# Mutating a nanobody against the molybdopterin synthase sulfur carrier subunit

Target, the molybdopterin synthase sulfur carrier subunit from Pseudomonadota: MDTAVKENAQQSGITVRVRFIGDLPAITGQRTRTVNLPKGATVASLFESLTQTYGKDFSLRLFSRPGKLHHTIFIFVDGEDYNERDGLAAKLGESSEVELLMLPVICGG

Starting nanobody, numbered sequentially like the target: QVQLVESGGGSVQAGGSLRLSCAASGSTSSIDAMAWFRQAPGKGREGVAVIGDGTYYADAVKGRFTISQDNAKNTLYLQMNSLKPEDTAMYYCAATLVRLTEGLLFHPKLYFYWGQGTQVTVSS

Predicted structure:
Amino acid sequence: MDTAVKENAQQSGITVRVRFIGDLPAITGQRTRTVNLPKGATVASLFESLTQTYGKDFSLRLFSRPGKLHHTIFIFVDGEDYNERDGLAAKLGESSEVELLMLPVICGG
Amino acid sequence: QVQLVESGGGSVQAGGSLRLSCAASGSTSSIDAMAWFRQAPGKGREGVAVIGDGTYYADAVKGRFTISQDNAKNTLYLQMNSLKPEDTAMYYCAATLVRLTEGLLFHPKLYFYWGQGTQVTVSS
């Protein structure tokens, strides 16, 4: 099922560059992905698109419950920490950069 | 599996110099970048300098501090010149296992391994 990623040929959309860091490239098969979304899109819109691309297990690896990240997951939207901003409701700019990090699980010695 | 131990801290008058060292041991081949952070009383940890693909510095220390590394000895250094009272802090060595973009290099949550710190005190 397509999401809001479908091109709106009539109007400008936004372009979001997603960078996968840490363990995420092994899950997604790529280090970066460009996502086109409608103007006014939010971080939630981005994750709907990514879930369509990588499957719903992708979102389950990032979120322990709606809006709440697992502790090894960090998301930065234009350099600002997801947990210190509006979370899924945060709006994306016309040319946003989003970095998704999954840090390796390492038990302290 | 990486252990970091800082040394070289101390007291110095403004304008003086100190050289900090950080000895790394264990599984050091997995380290992607190493960094110095500092924390003054009542403040959060802030990045000072990072060495990885290149060297990066916080604006407050550019031109005064130099980060370097001796891979044969698994030792990270911070040469601190022209010290100011504002540089007074606990200095921590840190390491990360993942390649970070430049905008994330000074984010302390993204560093896995930390030393216990060495105190630097700069008096007027």
């Amino acid at each position: 099922m397509d999401t809001a990623v479908k091109e709106n040929a009539q109007q400008s959309g936004i372009t979001v560059r997603v960078r996968f860091i840490g363990d995420l490239p092994a899950i997604t098969g790529q280090r970066t992905r460009t996502v086109n979304l409608p103007k006014g899109a939010t971080v939630a819109s981005l994750f709907e698109s990514l879930t369509q691309t990588y499957g719903k297990d992708f979102s389950l690896r990032l979120f322990s419950r709606p809006g709440k990240l697992h502790h090894t997951i960090f998301i930065f939207v234009d350099g600002e920490d997801y947990n210190e901003r509006d979370g899924l409701a945060a709006k994306l700019g016309e040319s946003s950069e989003v970095e998704l990090l999954m840090l390796p699980v390492i038990c302290g010695g | 599996q990486v252990q970091l131990v800082e040394s070289g801290g101390g007291s110095v008058q403004a304008g003086g110099s100190l050289r900090l060292s950080c000895a790394a041991s264990g599984s050091t081949s997995s380290i992607d970048a190493m960094a110095w952070f500092r924390q003054a009383p009542g403040k959060g940890r802030e990045g000072v300098a990072v060495i990885g693909d290149g060297t990066y510095y916080a604006d407050a220390v550019k031109g005064r501090f130099t980060i370097s590394q001796d891979n044969a000895k698994n030792t990270l250094y911070l040469q601190m010149n022209s010290l100011k009272p504002e540089d007074t802090a606990m200095y921590y060595c840190a390491a990360t296992l993942v390649r970070l973009t430049e905008g994330l290099l000074f984010h302390p949550k993204l560093y896995f391994y930390w030393g216990q710190g060495t105190q630097v005190t700069v008096s007027s």

All structures and binding outcomes here are computed, not measured.

## Round 1: L104P

Binder L104, in the CDR3 loop, rests against target strand residues F76, E99 and L101. Does L104P leave predicted affinity intact?

Result: No, predicted affinity drops. Proline gets no reliable placement; it may lack leucine's reach or bend the loop unfavorably.

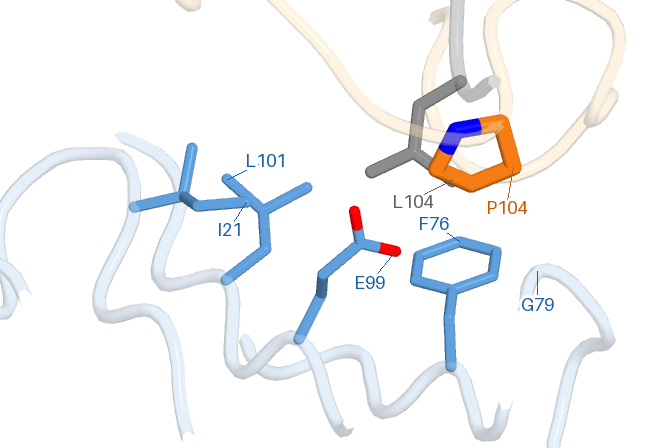
L104P near target F76, E99 and L101, with the old side chain gray, the new one orange and target residues blue. Here and below, any dashes link polar atoms that lie close in one sampled model; the discussion ignores those that don't recur across predictions.

## Round 2: T101I

Binder T101 touches target R19 and hydrogen-bonds to target E99. Is modelled binding gained or reduced with T101I?

Result: Reduced, the prediction says. The pose is uncertain, but isoleucine has no hydroxyl to offer this charged patch, a plausible cause.

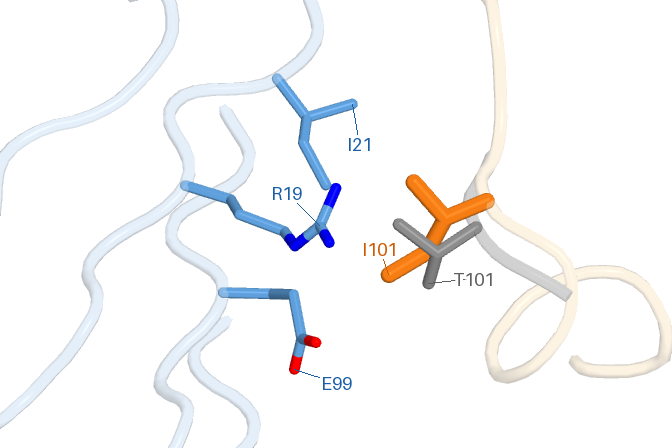
T101I near target R19, I21 and E99.

## Round 3: L97F and L104R

Binder L97 leans on target I106, and binder L104 on target F76, E99 and L101. Is the L97F/L104R variant predicted to bind more weakly than the incumbent, or more strongly?

Result: More weakly, by prediction. No dependable pose emerges. Arginine may suit the largely oily patch poorly, though the bulkier phenylalanine could also be responsible.

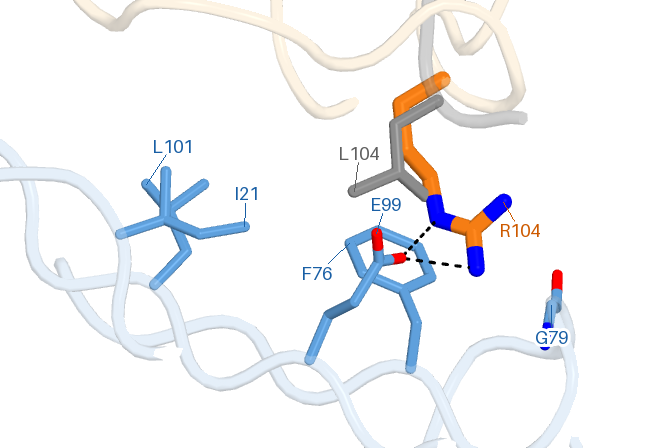
L104R near target F76, E99 and L101.

## Round 4: L100V and L104H

Binder L100 only grazes target L101, while binder L104 sits against target F76, E99 and L101. Would L100V with L104H be a step backward?

Result: Yes, modelled binding worsens. The arrangement is unresolved. Histidine is more polar than leucine and valine is shorter, and either change could matter.

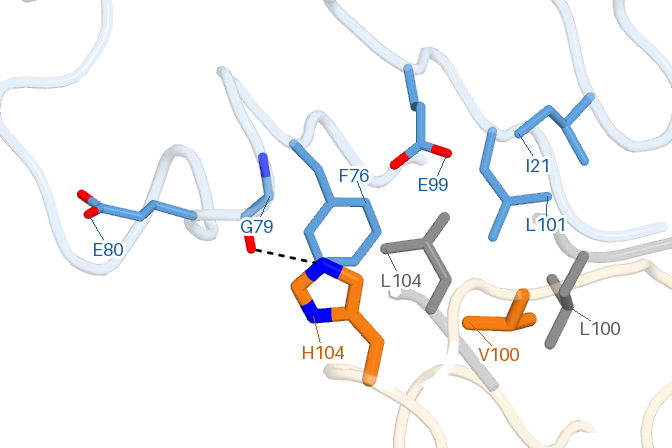
L104H and L100V near target I21, F76, E99 and L101.

## Round 5: H107Y and K109V

Binder H107 contacts target F76. Binder K109 lies along target F74 and forms salt bridges with target D81 and E84. Does computed affinity survive H107Y with K109V?

Result: No, it is expected to fall. Neither residue can be placed with confidence. Valine cannot pair with the acids, but tyrosine's size may contribute too.

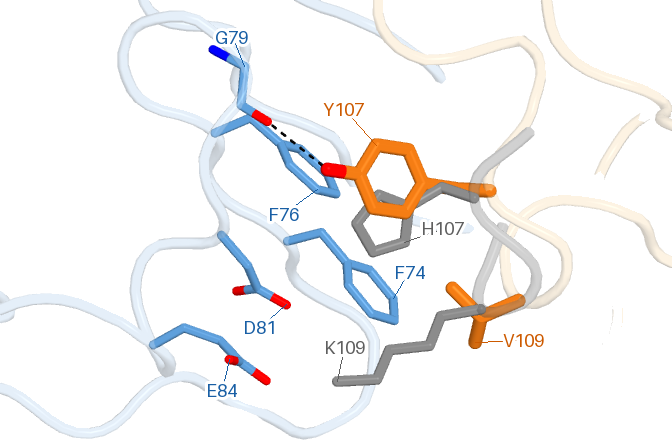
K109V and H107Y near target F74, F76, D81 and E84.

## Round 6: T101G and K109R

Binder T101 hydrogen-bonds to target E99, and binder K109 pairs with target D81 and E84. Do T101G and K109R together raise predicted binding or reduce it?

Result: They reduce computed binding, and leave the pose in doubt. Arginine keeps the charge, so suspicion falls on the lost threonine hydroxyl, although this pair cannot settle it.

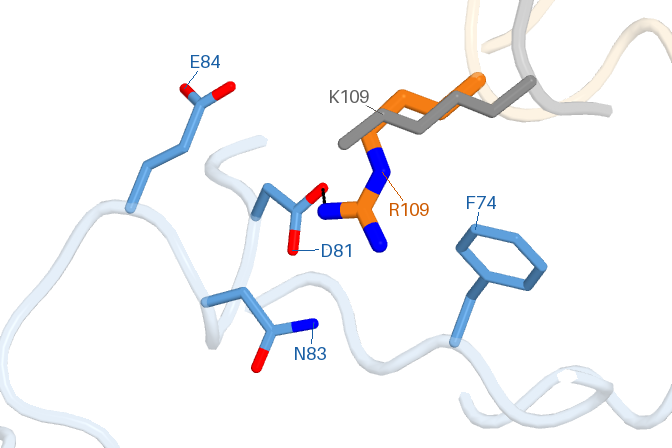
K109R near target F74, D81 and E84.

## Round 7: L110K

Binder L110 nestles against target F74, F76 and L101. Would the modelled binding of L110K be weaker than the incumbent's, or stronger?

Result: Weaker, by prediction. No trustworthy pose is found. Burying a charge among these hydrophobic strand residues is probably costly.

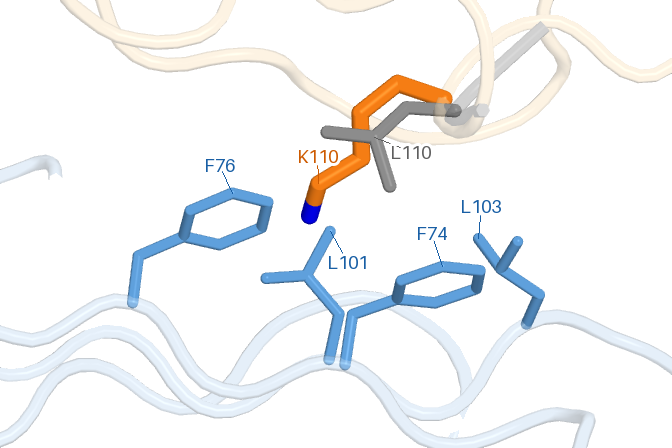
L110K laid onto the earlier design's pose, near target F74, F76, L101 and L103.

## Round 8: K109Q

Binder K109 runs past target F74 to pair with target D81 and E84. Would K109Q set the binder back?

Result: No, predicted binding stands about still, and the incumbent stays. Glutamine keeps the F74 contact and hydrogen-bonds to D81, suggesting that a long polar side chain can serve without a charge.

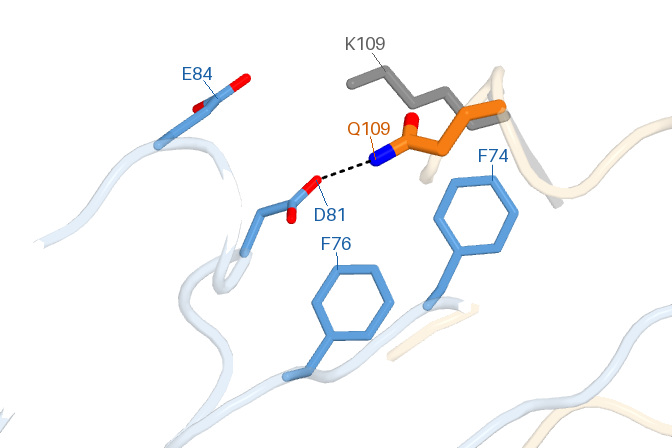
K109Q near target F74, D81 and E84.

## Round 9: Y113S

Binder Y113 just brushes target I106. Does Y113S leave expected affinity intact?

Result: Yes, computed affinity is about the same, and the incumbent stays. The ring seems to add little at this stage, though the variant's pose is uncertain.

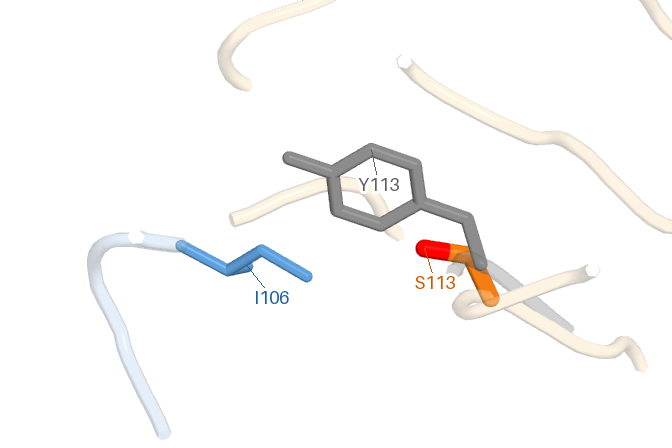
Y113S near target I106.

## Round 10: F112I

Binder F112 lies against the target loop residues L103, P104 and I106. Is computed binding gained or reduced with F112I?

Result: Gained, in the prediction, and F112I is carried forward. Isoleucine keeps L103 and I106. Binder L97 now reaches target P104, and binder Q1 hydrogen-bonds to the backbone of target C107, while binder K109 loses its salt bridge to target E84. Removing the ring may let the chains settle together differently.

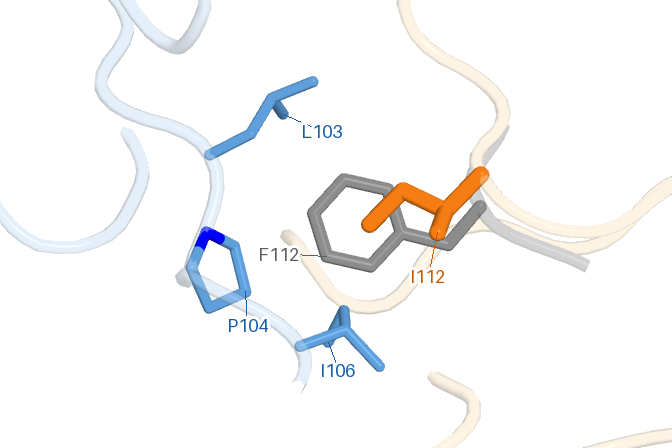
F112I near target L103, P104 and I106.

## Round 11: V98P and H107R

Binder V98 touches target G22, L103 and P104, and binder H107 touches target F76. Is the V98P/H107R variant expected to bind more weakly than the incumbent, or more strongly?

Result: More strongly, as modelled, and both mutations join the incumbent. Proline keeps G22 and L103. Arginine keeps F76 and adds a hydrogen bond to the backbone of target G79, while the bond from binder Q1 disappears. A stiffer loop or the new bond might help; their effects cannot be separated here.

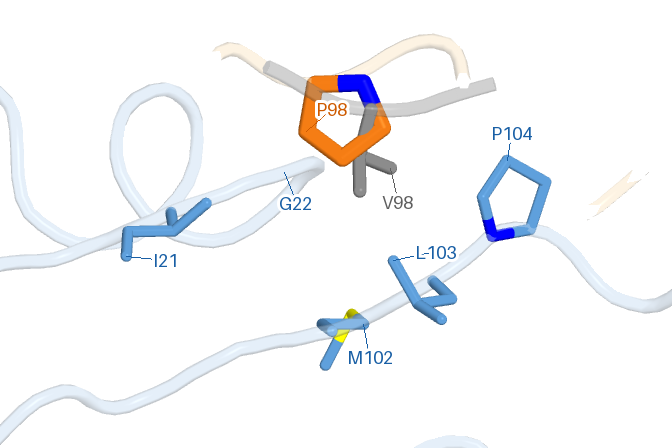
V98P near target G22, L103 and P104.

## Round 12: I112Q

In the incumbent, binder I112 contacts target P104 and I106. Would I112Q be a step backward?

Result: No, it is a predicted step forward, and I112Q is kept. Glutamine retains only I106, so the contacts do not explain the gain. Perhaps this position is exposed enough to favor a polar tip.

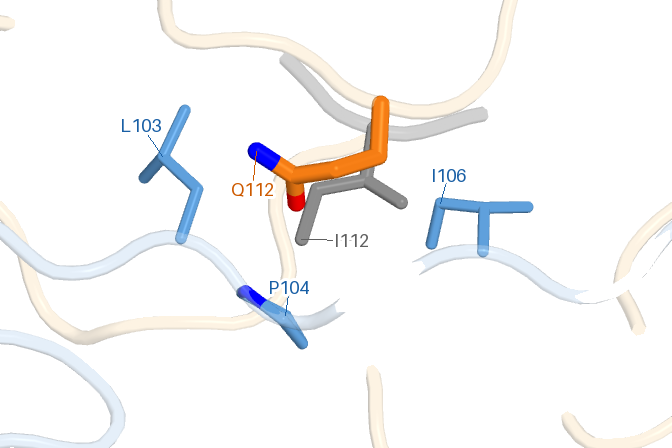
I112Q near target L103, P104 and I106.

## Round 13: L110G

Binder L110 now meets target L103 as well as F74, F76 and L101. Does modelled affinity hold with L110G?

Result: No, predicted affinity drops sharply, with no credible pose. Glycine presumably leaves the hydrophobic patch unfilled and loosens the loop. Together with L110K, this points to a need for nonpolar bulk.

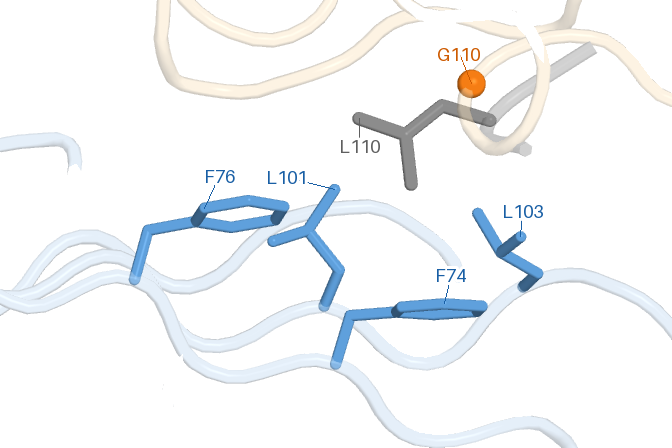
L110G laid onto the earlier design's pose, near target F74, F76, L101 and L103.

## Round 14: L97P

Binder L97 rests on target P104. Does L97P raise predicted binding or reduce it?

Result: Modelled binding is reduced. Proline scarcely reaches P104, and binder L104 loses touch with target L101. Unlike its neighbor at 98, this proline may pull the loop out of position.

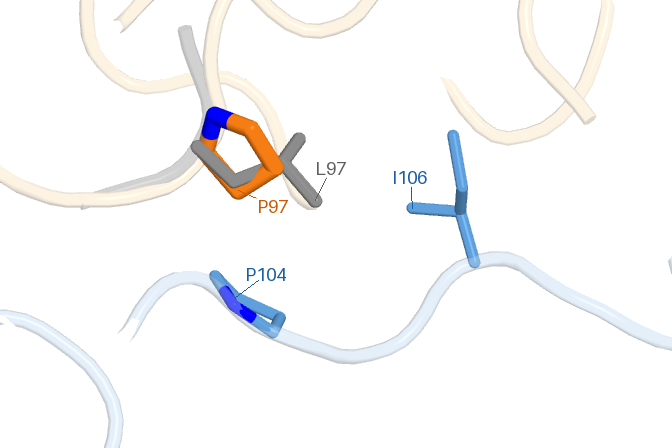
L97P near target P104 and I106.

## Round 15: L100V

Binder L100 makes only glancing contact with target I21 and L101. With L100V by itself, would computed binding be weaker than the incumbent's, or stronger?

Result: Far weaker, by prediction, and without a reliable pose. Such faint contacts do not account for the loss; leucine may instead support the shape of CDR3. This also cautions against blaming histidine alone in round 4.

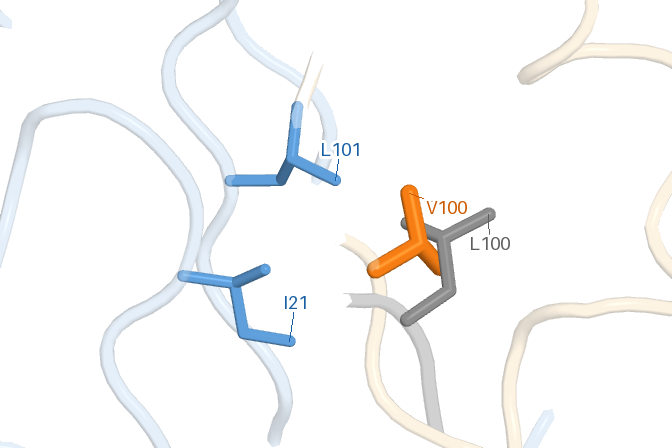
L100V near target I21 and L101.

## Round 16: R107D

Binder R107 lies on target F76 and hydrogen-bonds to the backbone of target G79. Would R107D be a step backward?

Result: No, computed binding is roughly level, and the incumbent keeps arginine. Aspartate gives up those contacts and sits near the like charge of target D81. The salt bridge from binder K109 to target E84, which had returned, is lost again. The contacts do not explain this tolerance, but it suggests that arginine's hydrogen bond is dispensable.

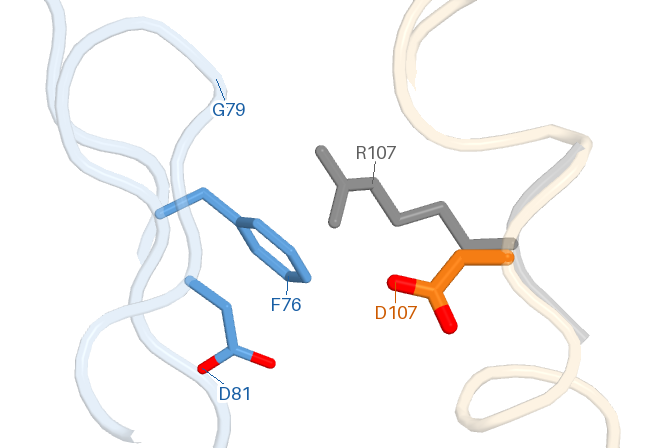
R107D near target F76, G79 and D81.

## Round 17: R99M and R107G

Binder R99 skims target I21, while binder R107 engages target F76 and G79. Do R99M and R107G leave predicted affinity intact?

Result: No, expected affinity falls steeply, and the pose is unresolved. Since aspartate is tolerated at 107, losing arginine's contacts seems an insufficient reason. Glycine's flexibility or the change at 99 could be the cause.

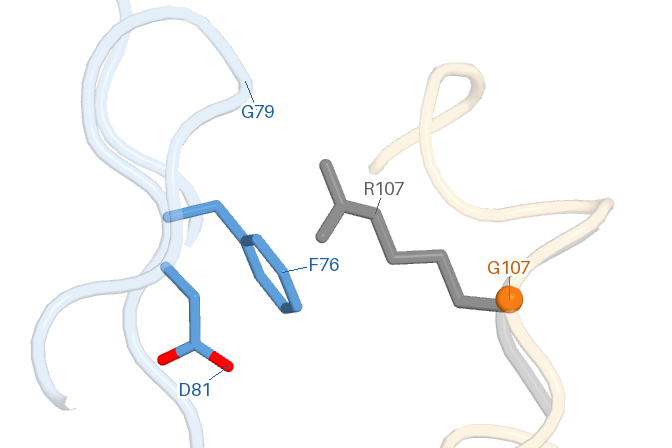
R107G laid onto the earlier design's pose, near target F76, G79 and D81.

## The final design

The best design comes from round 12 and carries V98P, H107R and F112Q relative to the start. It is predicted to bind far better than the starting nanobody, with moderate confidence in its modelled interface.

Final sequence: QVQLVESGGGSVQAGGSLRLSCAASGSTSSIDAMAWFRQAPGKGREGVAVIGDGTYYADAVKGRFTISQDNAKNTLYLQMNSLKPEDTAMYYCAATLPRLTEGLLFRPKLYQYWGQGTQVTVSS

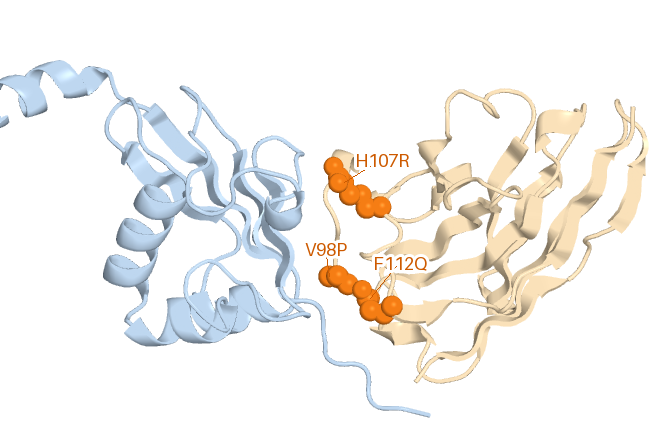
The final complex, with the target pale blue, the binder pale orange and side chains that differ from the start as orange spheres.

## What does this target want from a binder?

The predictions favor a CDR3 that covers the target's hydrophobic strand residues F74, F76 and L101, with leucines at binder positions 104 and 110. Around that core, they favor polar partners for the target's acids: threonine at binder 101 for E99, and lysine or glutamine at binder 109 for D81.

Along the target loop bearing L103, P104 and I106, the favored binder residues are L97, P98 and Q112, with glutamine preferred to isoleucine and isoleucine to phenylalanine at 112. P98 succeeds in the predictions alongside R107 and is never tested alone. Binder 107 accepts either charge, and binder 113 tolerates serine in the starting design.

The predictions disfavor lysine or glycine at binder 110, proline at 97 or 104, isoleucine at 101 and valine at 100. The leucine at 100 is worth keeping even though it hardly meets the target.